Q: The target is geranylgeranylglyceryl phosphate synthase from Methanospirillum hungatei JF-1: MHTKWKTWAHVTKLDPDKHLTEDEIAEIATSGTDALILSGTLNITKDNMSQLRDQVKEYGLPLVVEPAGPESVIFHGIDLLYVASVMNTSDARWIVGKHRDWAMNPDIVWEKVIPEAYIVLNPNSAVGRVTGADCGISAEEVAAYASIADHYFKFPIVYIEYSGMYGNPDIVKRAGEAIDHAVLYYGGGIDSAEKAAEMAKYADTIVVGNAVYEKGVKTLLETVQAVQ

The starting minibinder is: DSFMSDQDIADFIRDMMALLVELGLSADGRAIMPLLQALQAELEAGVPAGEHDAYEDRLMATHERVMAEKDRYDDAHGRPNKHH

A model of the two together, with the target as the first chain:
């Protein structure tokens, strides 16, 4: 597992606090998506994270947890833990402060931890406002953050985050041109085959989340097929 | 929807309330305060799954009003605008 994740083209984000039927879970897990990321913001706990893990584990897909915070971290029965640091903020809590507080606890399975350099670009998103992200930066500045994350900090993932908004493909393209070793993730507003195909030209891995809940599993299947 | 928790959102709301007090709690600031208090109470009670998007929209709209109040205050007092 420790290097297989670098080849994933399509991953699906599922929220532990949002309902999916058993049939929907089966269709998602057999869609051809490369992995499931268990991630959410509101009401996320070890209990509902573990419940979602248990619902999906029988399908044999790689399971990633991207926790809301320390209180939603689980290691048992999952393959990787993605932990975000926000690059484009002046609030050090979101760069390293919360991570320091988490690391004061002795039970971290570091072998499963993959750090993510997040570049948050939707000014109308909760994450953009709460983290104090400078979402109005230029494509040149995004590329500079991506370059620093990859070449200087050695993050294994650079993640361009647009939340529920479809982002600018040129920004993603230029971020990709600025990095050499990190895997480039794109998440935000992919709700059609055309958008999936477009961002897959420039990102190594596309993340589909909201579309599962807003448009249904058929739309997810179309995004998987578009990048195969 | 990402790597932030209910506690992070609670801290964000609390920081906005503290900012309104710092700005002198104008008539507009006093009108915003009940909106922040409602958002905080809903968060503490647990936002129902079907209401996540609506809750976040209200949080963002209220934050915009808080930052507009800070901008107005800074303009009236000759201070550089430093809000996010």
């Amino acid at each position: 597992m420790h290097t297989k994740w670098k080849t994933w083209a399509h991953v699906t984000k599922l929220d532990p606090d949002k309902h999916l039927t058993e049939d929907e879970i089966a269709e998602i897990a057999t869609s051809g998506t490369d992995a499931l990321i268990l991630s959410g913001t509101l009401n996320i706990t070890k209990d509902n994270m573990s419940q979602l893990r248990d619902q999906v584990k029988e399908y044999g897909l790689p399971l990633v947890v991207e926790p809301a915070g320390p209180e939603s971290v689980i290691f048992h029965g999952i393959d990787l833990l993605y932990v975000a640091s926000v690059m484009n903020t002046s609030d050090a809590r979101w760069i390293v402060g919360k991570h320091r507080d988490w690391a004061m606890n002795p039970d971290i399975v570091w072998e499963k931890v993959i750090p993510e350099a997040y570049i948050v670009l939707n000014p109308n998103s909760a994450v953009g406002r709460v983290t104090g992200a400078d979402c109005g930066i230029s494509a040149e500045e995004v590329a500079a953050y991506a370059s620093i994350a990859d070449h200087y900090f050695k993050f294994p993932i650079v993640y361009i985050e647009y939340s529920g908004m479809y982002g600018n493909p040129d920004i993603v393209k230029r971020a990709g041109e600025a990095i050499d070793h990190a895997v480039l993730y794109y998440g935000g507003g992919i709700d059609s085959a055309e958008k999936a195909a477009e961002m897959a030209k420039y990102a190594d891995t596309i993340v589909v989340g909201n579309a599962v809940y807003e448009k249904g599993v058929k739309t997810l299947l179309e995004t998987v097929q578009a990048v195969q | 929807d990402s790597f932030m928790s209910d506690q992070d959102i609670a801290d964000f709301i609390r920081d906005m309330m503290a900012l309104l007090v710092e700005l002198g709690l104008s008539a507009d600031g006093r009108a915003i305060m009940p909106l922040l208090q409602a958002l905080q109470a809903e968060l503490e009670a647990g936002v129902p799954a079907g209401e996540h998007d609506a809750y976040e929209d209200r949080l963002m709209a209220t934050h915009e009003r808080v930052m507009a109040e800070k901008d107005r205050y800074d303009d009236a007092h000759g201070r550089p605008n430093k809000h996010h």

A: Every structure and outcome here comes from computational prediction, with nothing measured in a lab.

Q: Binder His52, in helix 3, hydrogen-bonds to target Asp17 and touches Leu42. Does His52→Tyr cost any binding?

A: Yes, predicted binding falls. Tyrosine keeps those contacts and adds bonds to target Asn43 and the Leu42 backbone, but binder Val47 loses both residues. The larger ring may displace that loop.

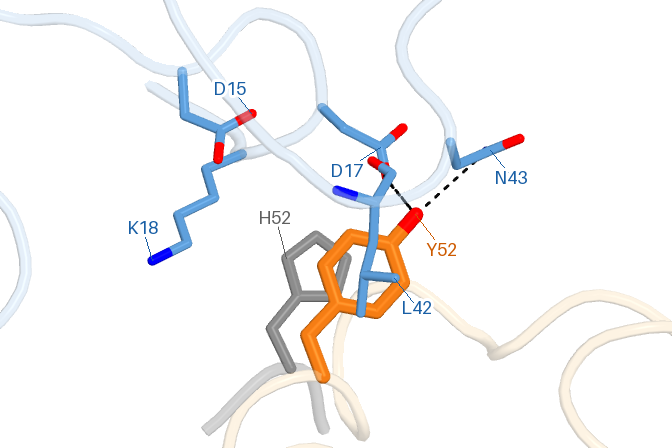
His52→Tyr, with the old side chain gray, the new one orange, and target residues including Asp17, Leu42 and Asn43 blue. These views use one predicted model apiece and draw its polar contacts as dashes; the description keeps to bonds found in a majority of the models.

Q: In the binder's opening loop, Asp1 grazes target Lys13 and Asn210, while Met4 lies against target Thr41, Trp94, Ala126, Val127 and Val130. Would Asp1→Ser with Met4→Ile bind better or worse?

A: Better, the model says, so this becomes the parent for subsequent variants. Ser1's backbone bonds to target Ser39. Ile4 keeps most of methionine's packing and adds a backbone bond to target Ala68. Branching may steady the loop, though neither substitution is isolated.

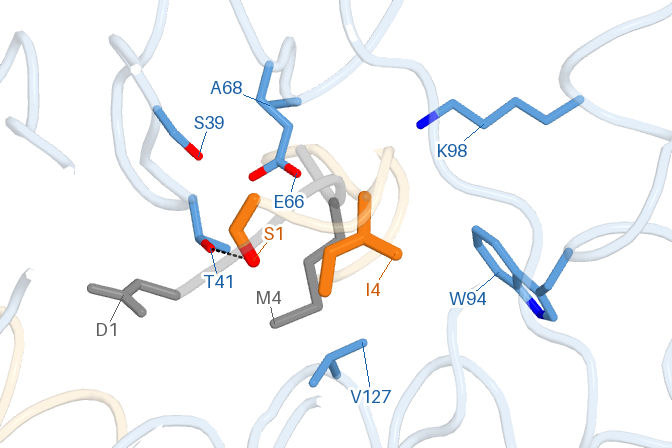
Asp1→Ser and Met4→Ile with target Ser39, Ala68, Trp94 and Val127.

Q: Binder Ile4 occupies that largely hydrophobic patch, and Tyr55 in helix 3 rests on target Leu42. Does Ile4→Tyr with Tyr55→Leu hold on more tightly?

A: Seemingly not; its predicted grip loosens greatly. Tyr4 loses target Thr41 and Ala68, and Leu55 hardly reaches Leu42. Crowding at 4, lost packing at 55, or both could be responsible.

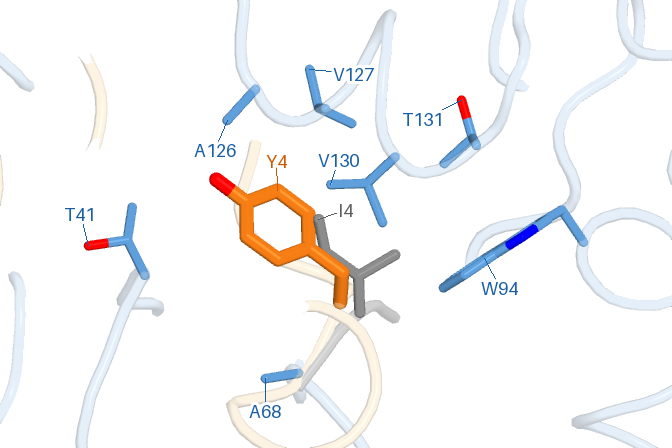
Ile4→Tyr with target Thr41, Ala68, Trp94 and Val130.

Q: Binder Glu64, in helix 3, forms a salt bridge with target Arg129. Which way does affinity move with Glu64→Asp?

A: Upward in the prediction, and the substitution is kept. The bridge persists, and another appears between binder Asp11 and target Arg93. The shorter acid may let the helices settle more favorably.

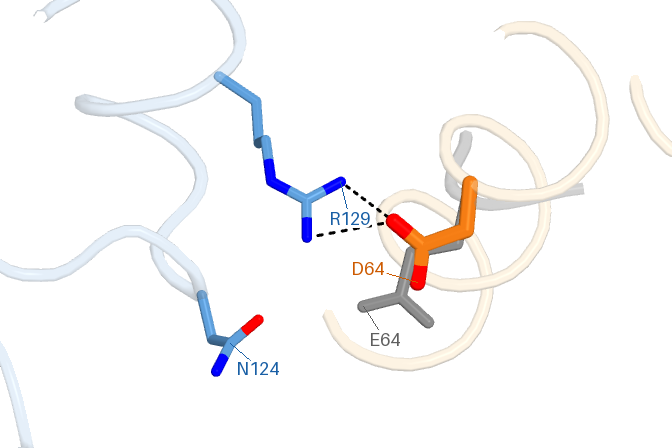
Glu64→Asp with target Asn124 and Arg129.

Q: Binder Asp6, in helix 1, touches target Leu42 and bonds to the Asn43 backbone. Does Asp6→Gln cost anything?

A: No, predicted binding holds, though a tie leaves the parent in place. Glutamine keeps the backbone bond, suggesting the charge is dispensable.

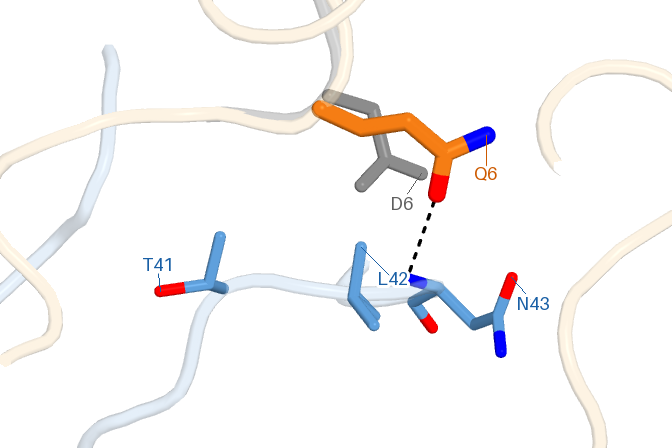
Asp6→Gln with target Leu42 and Asn43.

Q: Binder Asp11, in helix 1, pairs with target Arg93. Would Asp11→Trp bind better or worse than the parent?

A: Neither; it is predicted to be about the same. Tryptophan lies against target Arg93 and Trp94, perhaps offsetting the lost salt bridge.

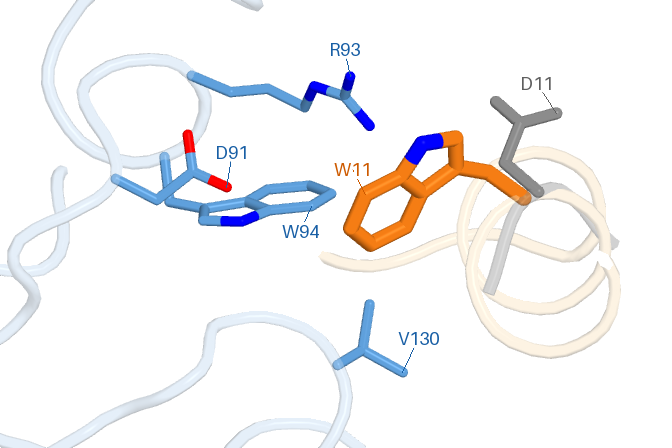
Asp11→Trp with target Arg93 and Trp94.

Q: Binder Ser2 bonds to target Gly40's backbone, and binder Tyr55 meets target Leu42. Does Ser2→Asp with Tyr55→Phe grip more tightly?

A: Seemingly not; the modelled grip stays similar. Asp2 bonds to target Ser39 and Thr41. Phe55 still covers Leu42, so the hydroxyl appears unnecessary for that contact.

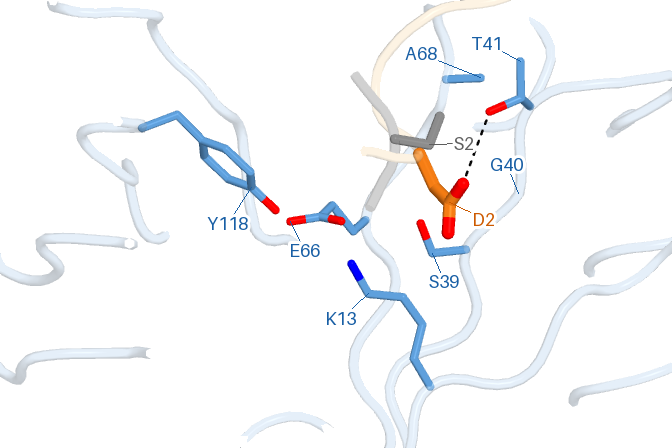
Ser2→Asp with target Ser39, Gly40 and Thr41.

Q: Where does affinity go with Tyr55→Trp, which enlarges the binder's ring on target Leu42?

A: Nowhere; computed affinity stays put. Tryptophan also touches only Leu42, so its extra surface probably goes unused.

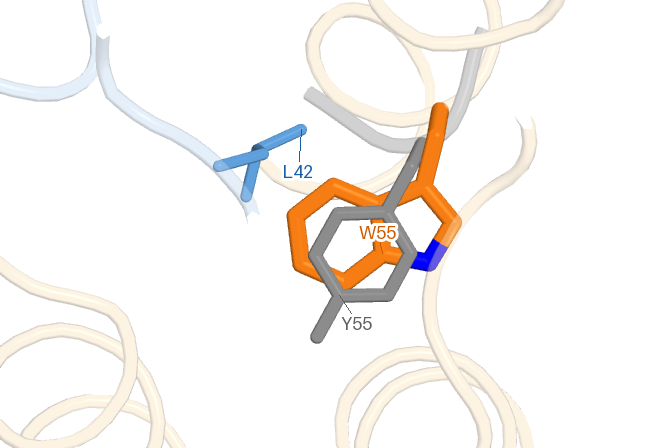
Tyr55→Trp with target Leu42.

Q: Binder Asp6 contacts target Leu42 and Asn43, while Met60 in helix 3 lies against target Asn124, Ser125 and Arg129. Does Asp6→Ser with Met60→Gln cost binding?

A: No cost is predicted. Ser6 retains the bond to Asn43, and Gln60 keeps methionine's contacts while bonding to Asn124's backbone. That bond may merely repay the cost of removing water from the amide.

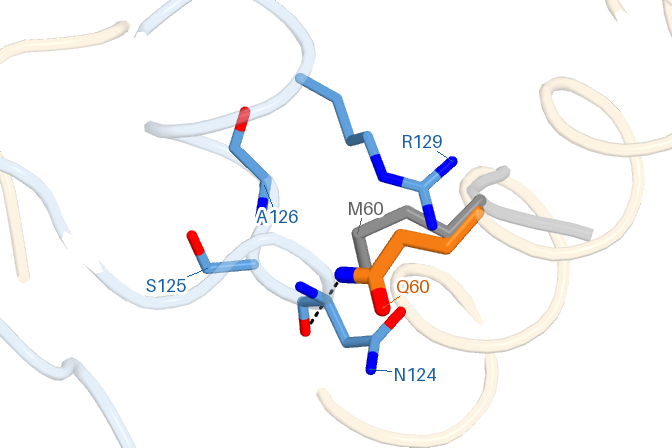
Met60→Gln with target Asn124, Ser125 and Arg129.

Q: Would combining Asp6→Gln and Tyr55→Trp, at two binder positions touching target Leu42, bind better or worse?

A: Neither, by the prediction. Gln6 bonds to target Asn43's backbone and Trp55 rests on Leu42. These individually neutral substitutions show no sign of helping each other.

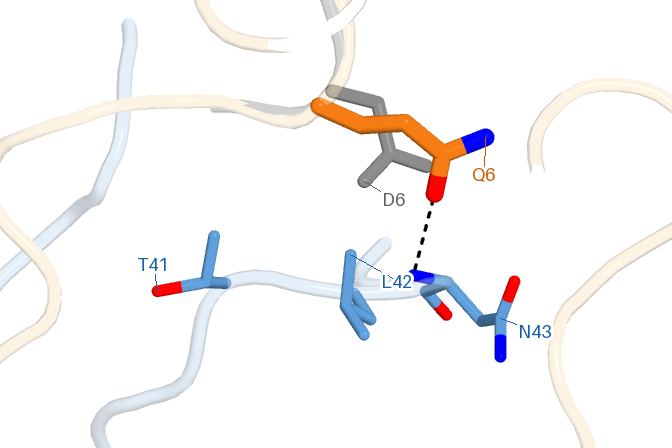
Asp6→Gln with target Thr41, Leu42 and Asn43.

Q: Binder His52 still bonds to target Asp17 and touches Leu42. Does His52→Phe hold on more tightly?

A: Seemingly not; its predicted grip loosens. Phenylalanine keeps Leu42 but loses Asp17. Since tyrosine retains the Asp17 bond and also fares worse, ring shape may matter more than that bond.

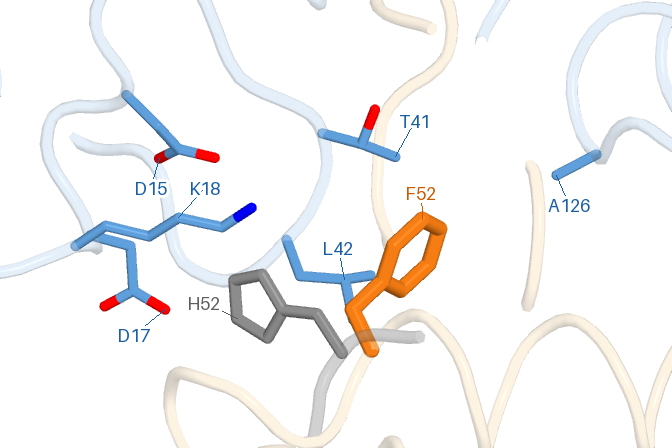
His52→Phe with target Asp17 and Leu42.

Q: Binder Met60 spans target Asn124, Ser125 and Arg129. Which direction does affinity take with Met60→Val?

A: Slightly upward in the model, making this the parent. Valine gives up Ser125 but keeps the others, including its backbone bond to Arg129, and binder Ala49 now meets target Lys18. A compact side chain may fit a little more easily.

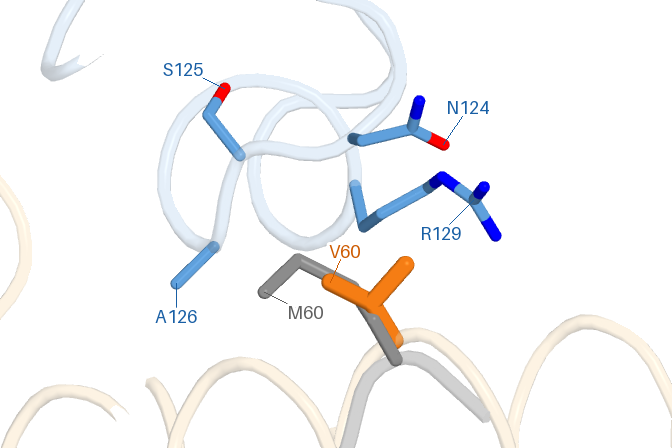
Met60→Val with target Asn124, Ser125 and Arg129.

Q: In this parent, binder His52 contacts target Asp17, Lys18 and Leu42. Does His52→Trp cost anything?

A: No, binding is expected to hold. Tryptophan loses Asp17 and Lys18 but keeps Leu42 and reaches target Ala126, which may compensate.

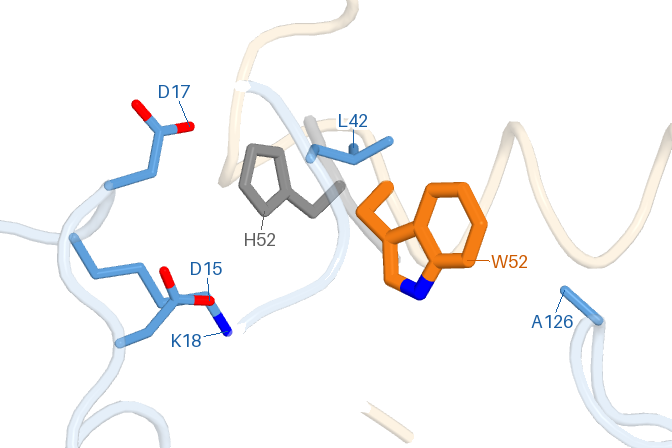
His52→Trp with target Asp17, Leu42 and Ala126.

Q: In the binder's opening loop, Phe3 nestles among target Ala84, Val86, Trp94, Lys98 and His99, while Ser5 touches target Ala68 and bonds to Glu71. Would Phe3→Ile with Ser5→Tyr bind better or worse?

A: About the same, as modelled. Ile3 contacts target Ala84, Tyr118 and Val127, and Tyr5 lies along target Ala68 through Glu71. A gain at one position could mask a loss at the other.

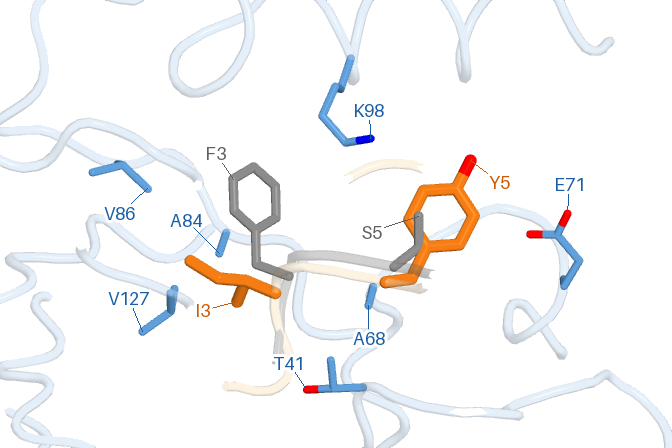
Phe3→Ile and Ser5→Tyr with target Ala68, Glu71, Ala84 and Val127.

Q: Binder Ser1 now only brushes target Thr41, Val127 and Glu161. Does Ser1→Lys tighten the hold?

A: Seemingly not; the computed hold weakens. Lysine reaches target Asn210 but sits near target Lys18, and binder Phe3 loses target Lys98 and His99. Charge repulsion may shift the loop.

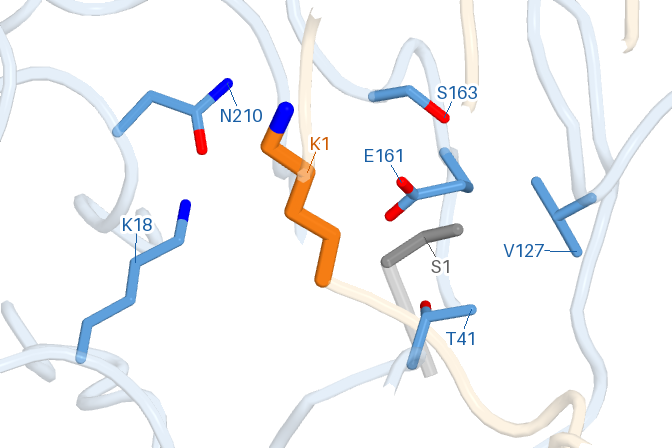
Ser1→Lys with target Lys18, Glu161 and Asn210.

Q: Returning to binder His52, against target Asp17, Lys18 and Leu42, which way does affinity move with His52→Met?

A: Predicted affinity stays level. Methionine touches Asp17 and Leu42 without the hydrogen bond, so flexible packing may suffice.

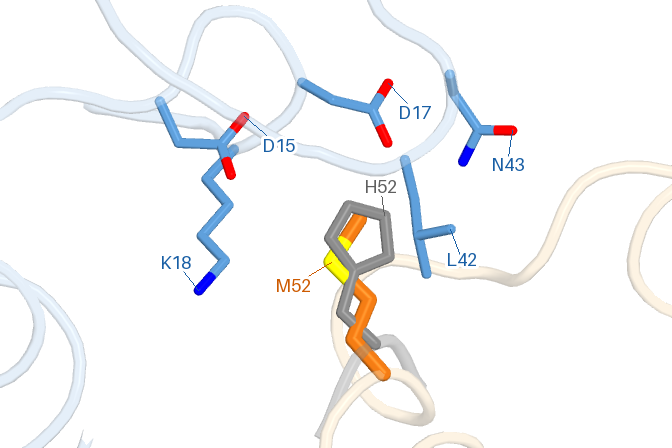
His52→Met with target Asp17, Lys18 and Leu42.

Q: Does His52→Gln, replacing the same bonding partner of target Asp17, cost binding?

A: No, modelled binding holds. Glutamine bonds to Asp17's side chain and backbone and touches target Lys18 and Leu42, plausibly standing in for histidine.

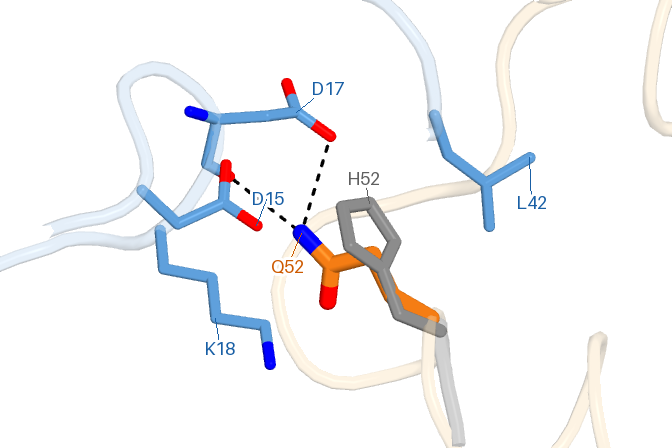
His52→Gln with target Asp17, Lys18 and Leu42.

Q: Which design comes out best overall?

A: The one carrying Asp1→Ser, Met4→Ile, Met60→Val and Glu64→Asp. It is predicted to bind far better than the start, with a confidently modelled interface: SSFISDQDIADFIRDMMALLVELGLSADGRAIMPLLQALQAELEAGVPAGEHDAYEDRLVATHDRVMAEKDRYDDAHGRPNKHH

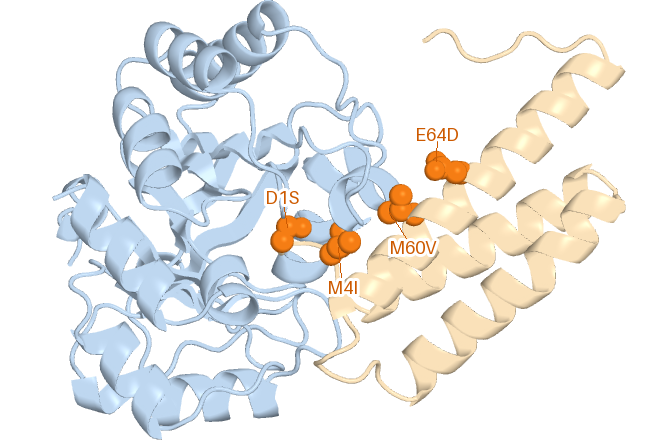
The final complex, with the target pale blue, the binder pale orange and the changed side chains as orange spheres.

Q: What does this target want from a binder?

A: The predictions favor hydrophobic side chains in the opening loop, with Phe3 against target Ala84, Val86 and Trp94, and Ile4 against target Val127 and Val130. Small, neutral Ser1 accompanies them. In helix 1, Asp8 pairs with target Lys98 and Phe12 covers target Arg129 and Val130, though neither is varied. Binder position 6 reaches target Asn43's backbone with several polar side chains.

In helix 3, they favor an aromatic at 55 on target Leu42, and a short acid at 64 and, slightly, valine at 60 beside target Arg129. Histidine suits position 52 near target Asp17, with glutamine, methionine and tryptophan comparable.

They disfavor lysine at binder position 1, phenylalanine or tyrosine at 52, and especially tyrosine at 4 combined with leucine at 55.